Designing a nanobody against a bacterial SufE-like protein

The target, a SufE-like protein probably involved in Fe-S center assembly: MASWEQLFRHLVQQAKSLPEYPAECRDDDHLVGGCEAKVWLWLDTSDVEAVVIRFDSESRIVRGLLALLQQRLDGCPVAEIAAFDIDAFYRAEGLDNALSPSRSNGLYQVAKTLKLRVVQHRT

The starting nanobody, numbered sequentially along its chain: QVQLVQSGGGLVQAGGSLRLSCAASVRLSSIAIMGWYRQAPGKQRELVADILIDGNTEYADSGKGRFTISRDNAKNTVYLQMNRLKPEDTAVYYCHADELEGLFRDAWGQGTQVTVSS

Structure prediction before any mutation:
Amino acid sequence: MASWEQLFRHLVQQAKSLPEYPAECRDDDHLVGGCEAKVWLWLDTSDVEAVVIRFDSESRIVRGLLALLQQRLDGCPVAEIAAFDIDAFYRAEGLDNALSPSRSNGLYQVAKTLKLRVVQHRT
Amino acid sequence: QVQLVQSGGGLVQAGGSLRLSCAASVRLSSIAIMGWYRQAPGKQRELVADILIDGNTEYADSGKGRFTISRDNAKNTVYLQMNRLKPEDTAVYYCHADELEGLFRDAWGQGTQVTVSS
């Protein structure tokens, strides 16, 4: 009954925990492709054992999803992020009980982009 | 897919009131969060208020106590009642909706200028 309402309420609260995004990097070069809602991604890979990840979006639901992902992966080594299992994460966070996942799912696109950019050492 | 059409706004003296309206092209029961953002010249767009599908509301500190968000499900419309307006409330106000299905999908209204003169 309340599974998707509970999920969305949780995501709205999690959005408040998303770390501040560098304002100077809120540009087209940092956009994640394939997302209808805008998602910005900034990385610092200068320490390959502790990658800094920052996200931004104007959508409260998206910010909540990004906060969960950031909490899981921020500070992790490049190798761990590159091997990250987004499908397992999606199920563990209960996202599949509200909406069906698909190849066009924005969270999947964010994870895919993150993995690519972290191995490229792209900011 | 969701289209948002805004109405209301305009010029008002400080202390006055305005009501903004935002009509959705779909039933509000298919929208997870609907709300209002504003953007003043030279500033980033900021949240003003939103209402979740379950009816819970949230307000930014800048308008708390003066602004009220509400909805009319029969008309697929969300309203922002703005009272005791101040010159610093001058901005373009945007309606925004997070769709219930298709995560990472949202929609923006066209924007409505609100100008508060002293």

All structures and binding effects described here are computed predictions, and none has been measured.

1. What happens with Asp54Leu, Asp98Glu and Phe104Gln, when Asp54 pairs with target Arg9, Asp98 hydrogen-bonds to target Ser59, and Phe104 fills a hydrophobic pocket? The mutant is predicted to bind much more weakly, so the starting design remains the parent sequence. No reliable bound structure emerges, and the substitutions' effects cannot be separated.

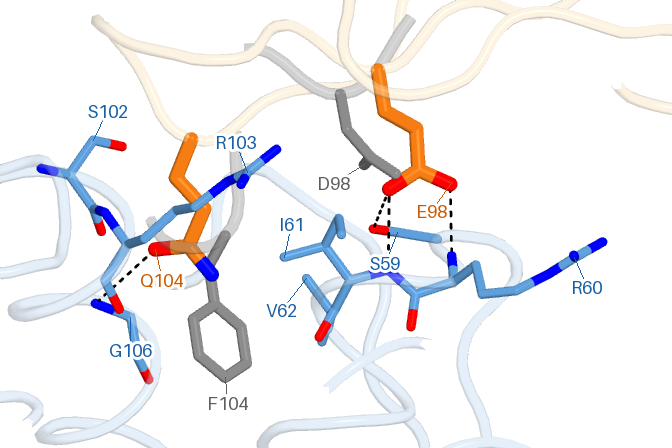
Phe104Gln and Asp98Glu near target Ser59, Ile61 and Val62, with old side chains gray, new ones orange and target residues blue. These views use one predicted model apiece and draw its polar contacts as dashes; some don't hold up in repeat predictions, and the text doesn't count them.

2. What about Phe104Ser alone, replacing the CDR3 ring that nestles among target Val39, Val62, Leu65 and Leu107? This is expected to hurt badly. The binder's placement becomes uncertain, probably because small, polar serine cannot fill that greasy pocket.

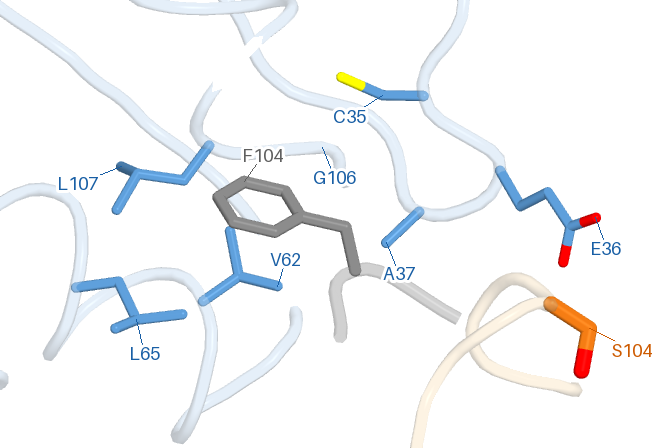
Phe104Ser, overlaid on the parent pose, near target Val62, Leu65 and Leu107.

3. How do Asp98Pro, Phe104Pro and Arg105Trp fare, replacing contacts with the target's Ser59, pocket and Glu36, respectively? The combination is computed to be unfavorable. There is no dependable structure to inspect, though proline could distort CDR3 and tryptophan cannot form arginine's salt bridge.

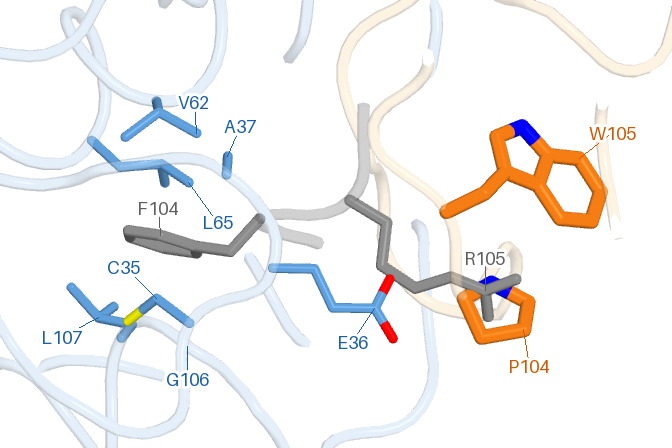
Phe104Pro and Arg105Trp, overlaid on the parent pose, near target Glu36, Ala37 and Val62.

4. What does Asp98Thr do, where aspartate hydrogen-bonds to target Ser59 and lies against target Ile61? The mutant is predicted to bind much more tightly and becomes the parent sequence. Threonine keeps the hydrogen bond, and binder Leu103 gains contact with target Phe8, although salt bridges elsewhere are lost. A neutral hydroxyl plausibly costs less to bury here than a charged carboxylate.

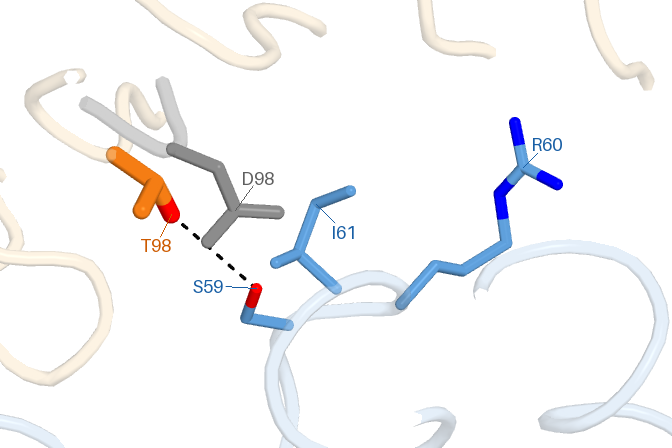
Asp98Thr beside target Ser59, Arg60 and Ile61.

5. What follows from Ile33Leu and Asn56Thr, when Ile33 in CDR1 touches target Arg60 and Ile61, and Asn56 in CDR2 grazes target Arg9? The pair is expected to help and is carried forward. Leu33 retains target Ile61, Thr56 stays peripheral, and binder Ile53 now reaches target Trp4. Subtle repacking may be responsible, but neither substitution can be credited alone.

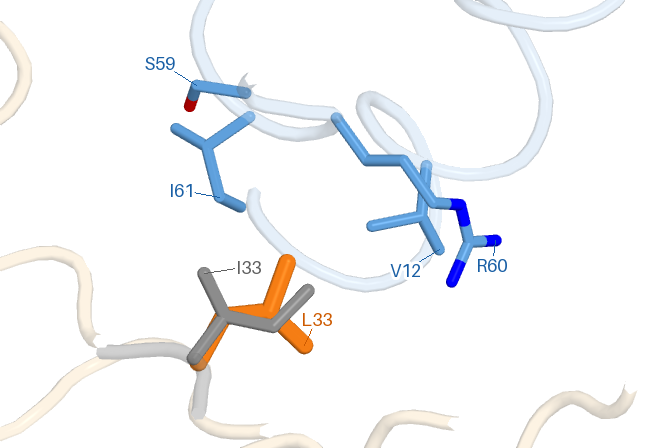
Ile33Leu near target Val12, Arg60 and Ile61.

6. What of Asp50Arg, Ile53Thr and Thr56Ile, where Asp50 pairs with target Arg60, Ile53 rests on target Trp4 and Phe8, and Thr56 skims target Arg9? Together they are computed to be highly unfavorable. The complex cannot be modelled with confidence; charge repulsion at target Arg60 and poorer hydrophobic cover are both possible causes.

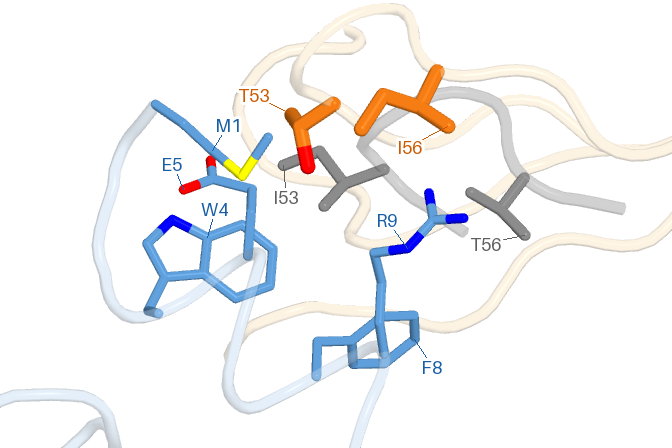
Ile53Thr and Thr56Ile near target Trp4, Phe8 and Arg9.

7. How does the binder respond to Leu33Phe, Leu52Val and Asp106Met, at positions touching target Ile61, the target helix bearing Phe8 and Val12, and target Ala37, respectively? It is predicted to bind far more weakly. Without a trustworthy structure, crowding by phenylalanine or a gap left by valine remains conjecture.

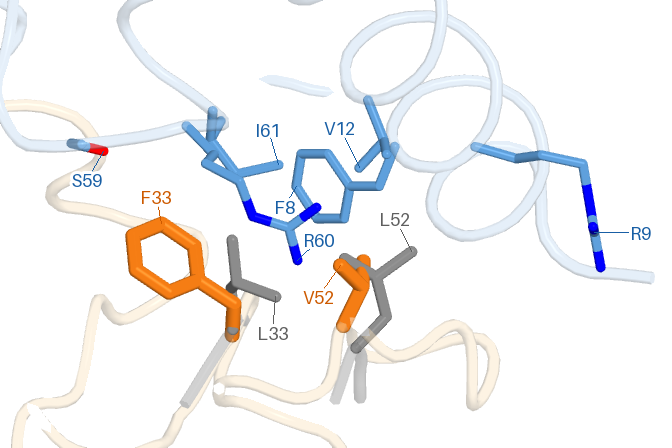
Leu52Val and Leu33Phe near target Phe8, Val12 and Ile61.

8. What comes of Thr98Trp and Leu100Phe, when Thr98 hydrogen-bonds to target Ser59 and Leu100 leans on target Trp4, Phe8 and Arg103? They are expected to hurt greatly. No clear binding arrangement appears. Tryptophan lacks the hydroxyl and may be too bulky, though this mutant does not isolate it.

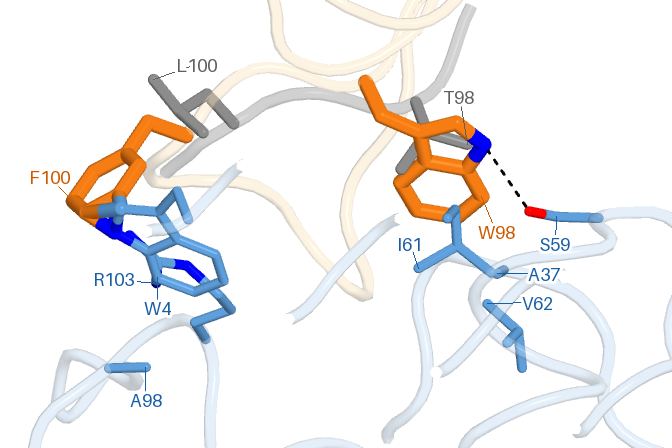
Leu100Phe and Thr98Trp near target Trp4, Ser59 and Arg103.

9. What if Asp50Tyr and Asp54Leu replace the CDR2 acids paired with target Arg60 and Arg9? The mutant is predicted to bind more weakly. Tyr50 now touches target Val12, and Leu54 meets target Glu5 with a backbone hydrogen bond. These contacts apparently do not repay the lost salt bridges.

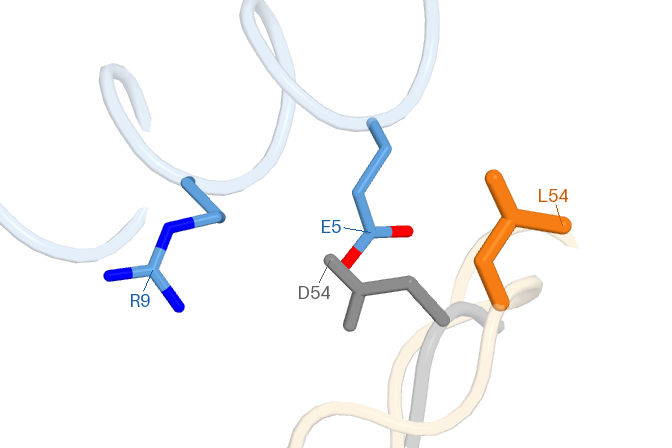
Asp54Leu beside target Glu5 and Arg9.

10. And Leu100Gln, where leucine contacts target Trp4, Phe8 and Arg103? Predicted binding is about the same, and the parent sequence stays. Glutamine keeps the aromatic neighbors but loses target Arg103, while binder Thr56 gains a hydrogen bond to target Arg9. The gain may offset the loss.

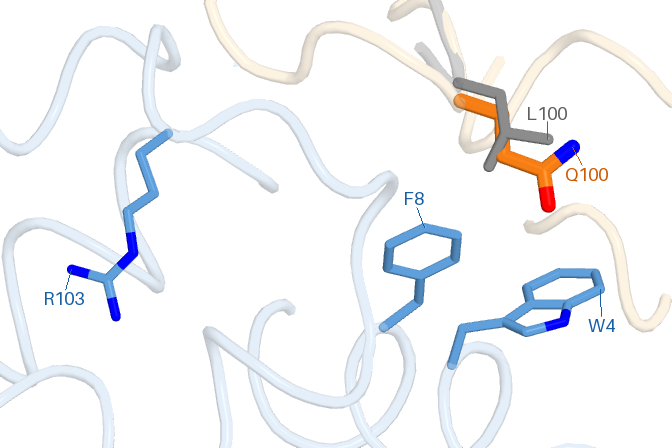
Leu100Gln beside target Trp4, Phe8 and Arg103.

11. What do Leu52Asp, Thr56Asp and Thr98Asp bring, when Leu52 covers target Phe8, Arg9 and Val12, Thr56 brushes that arginine, and Thr98 meets target Ser59 and Ile61? The set is computed to be strongly unfavorable. Asp52 and Asp98 form salt bridges with target Arg60 and Arg103, but the binder shifts, and its Tyr37 and Arg45 release target Glu58. The cost of burying acids beside hydrophobic residues may outweigh the new pairings.

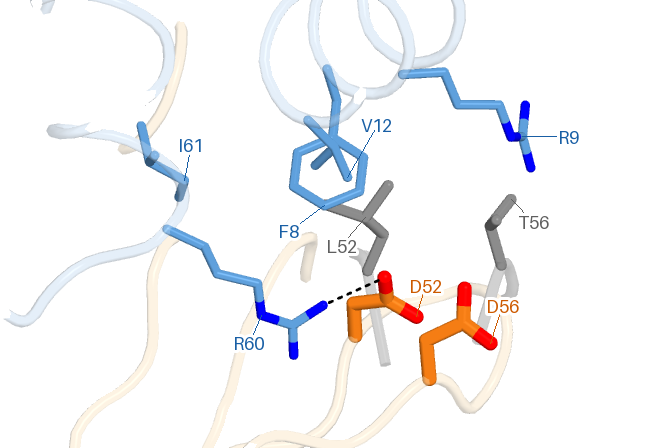
Leu52Asp and Thr56Asp near target Phe8, Arg9 and Arg60.

12. How does Phe104Leu do, exchanging the ring in the target's pocket for a branched hydrophobic side chain? The mutant is predicted to bind much more weakly. Leucine preserves the backbone hydrogen bond to target Ala37 but no longer reaches target Cys35, Val39 or Val110. The pocket seems to need the ring's size and shape as well as its hydrophobicity.

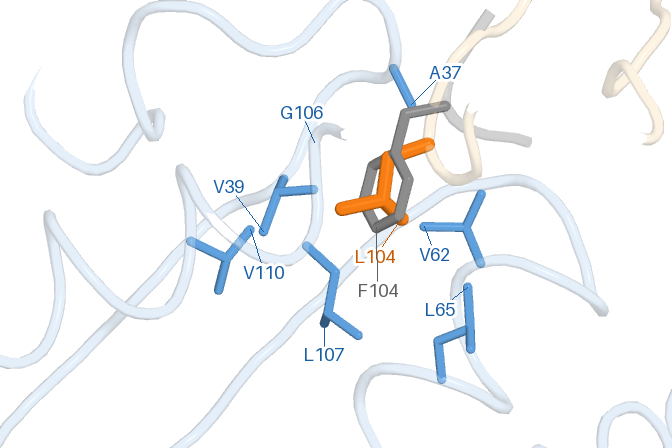
Phe104Leu among target Val39, Val62, Leu65 and Val110.

13. What should we expect from Leu33Thr, Thr98Asp and Asp106Gln, at positions contacting target Ile61, Ser59 and Ala37, respectively? They are computed to be very unfavorable. Those contacts all survive and so explain little, although binder Ile53 loses target Phe8 and binder Leu103 loses target Ile61. A penalty for restoring the charge at binder position 98 would fit mutant 4.

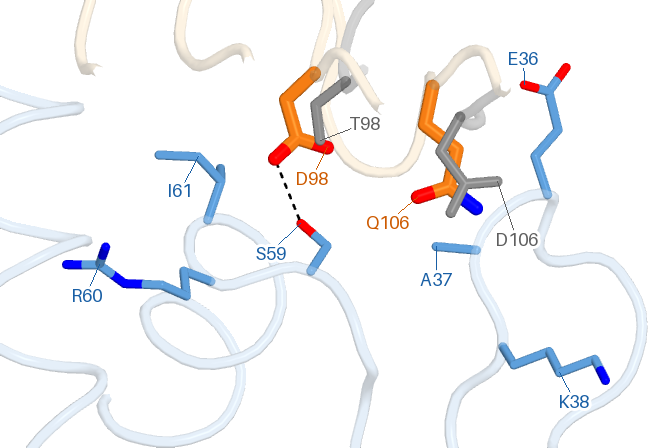
Asp106Gln and Thr98Asp near target Ala37, Ser59 and Ile61.

14. What is the effect of Arg105Lys, where arginine now lightly touches target Glu36? It is computed to be roughly neutral and is not kept. Lysine rests against the same glutamate, and the conserved positive charge probably makes the two similar.

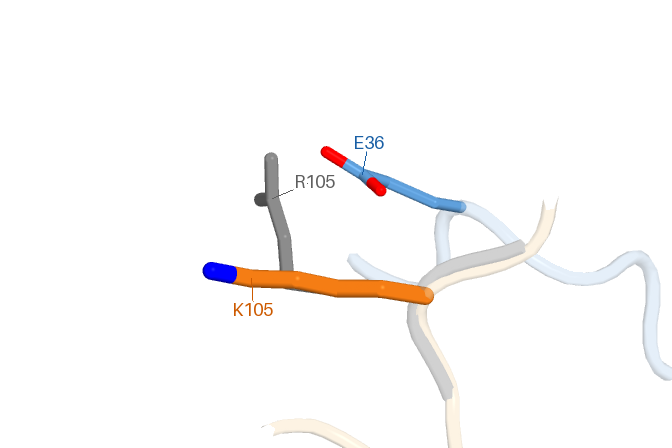
Arg105Lys beside target Glu36.

15. Where do Leu100Phe, Gly102Asn and Asp106Asn lead, when Leu100 meets target Trp4, Phe8 and Arg103, Gly102 skirts target Ser102, and Asp106 touches target Ala37? The mutant is predicted to bind more tightly and becomes the parent sequence. Phe100 keeps leucine's neighbors, and Asn102 stays marginal. Binder Asn106 and Trp108 now hydrogen-bond to target Glu58, while binder Tyr37 and Arg45 let go of it. Removing an acid near that glutamate may help, as may aromatic packing, but neither is tested alone.

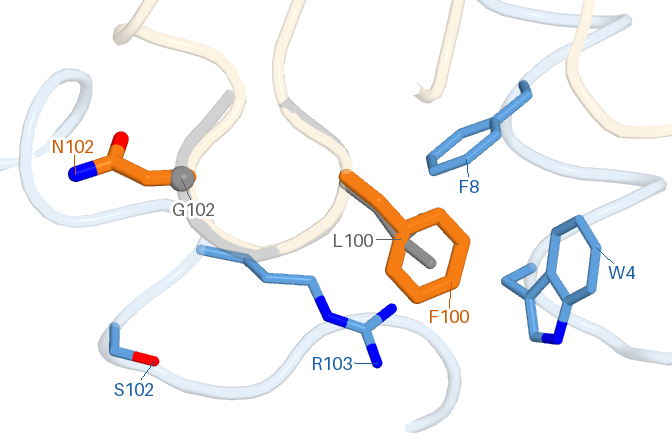
Leu100Phe and Gly102Asn near target Trp4, Phe8, Ser102 and Arg103.

16. What happens when Leu52Asn, Phe104Leu and Arg105Lys alter residues engaging the target's Phe8 helix, pocket and Glu36, respectively? They are expected to hurt severely. Asn52 scarcely reaches the helix, Leu104 fills less of the pocket, and Lys105 lacks the salt bridge that arginine makes in this parent. Given mutant 12, Phe104Leu could account for much of the loss.

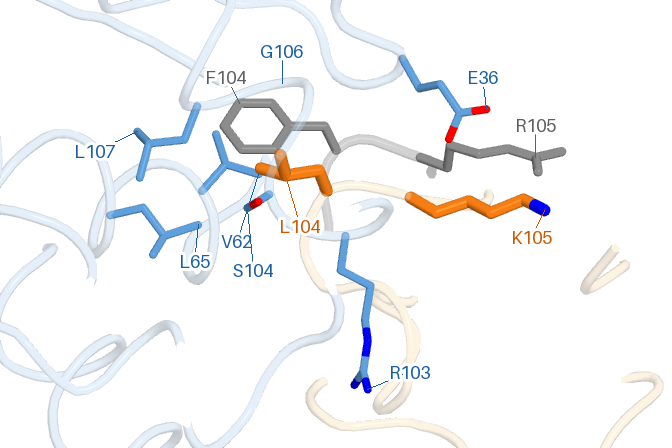
Phe104Leu and Arg105Lys near target Glu36, Val62 and Leu65.

17. How about Ile53Leu, Asp54Ser and Glu101Gln, when Ile53 touches target Trp4 and Phe8, and the acids pair with target Arg9 and Arg103, respectively? Predicted binding hardly changes, and the parent sequence stands. Leu53 keeps only the tryptophan, and both salt bridges vanish, though Gln101 retains its backbone hydrogen bond. Serine also removes a negative charge close to target Glu5, which may compensate.

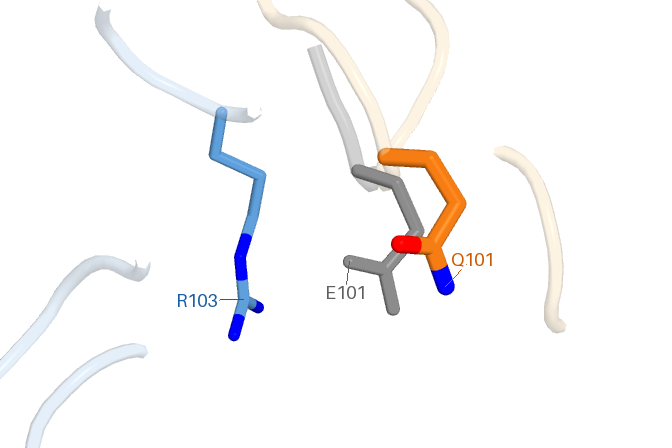
Glu101Gln beside target Arg103.

The best design is mutant 15, which carries Ile33Leu, Asn56Thr, Asp98Thr, Leu100Phe, Gly102Asn and Asp106Asn. Its interface is modelled with confidence, and it is predicted to bind much more tightly than the starting nanobody.

Its sequence: QVQLVQSGGGLVQAGGSLRLSCAASVRLSSIALMGWYRQAPGKQRELVADILIDGTTEYADSGKGRFTISRDNAKNTVYLQMNRLKPEDTAVYYCHATEFENLFRNAWGQGTQVTVSS

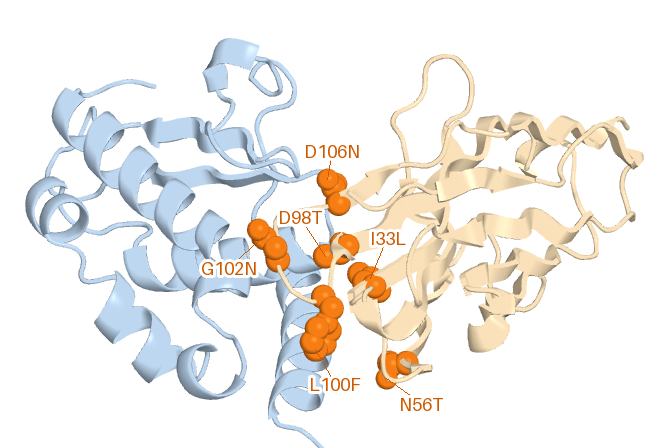
The final complex, with the target pale blue, the binder pale orange and the substituted side chains as orange spheres.

What does this target want from a binder? The predictions favor phenylalanine at binder position 104, reaching across the pocket to target Val39 and Val110, and a small, neutral hydrogen-bonding residue, threonine, at 98 beside target Ser59. They favor hydrophobic residues at binder positions 33, 52 and 53, covering target Ile61 and the Trp4 to Val12 helix, and an acid at 50 facing target Arg60, though that evidence comes from combined substitutions. The best design also places Phe100 against the target's aromatic rings and neutral Asn106 beside target Glu58.

Binder positions 54, 100, 101 and 105 appear more forgiving, so a salt bridge alone does not mark a residue as essential. The predictions argue against shrinking Phe104, placing an acid or a bulky residue at 98, and trading hydrophobic packing for extra charge pairs.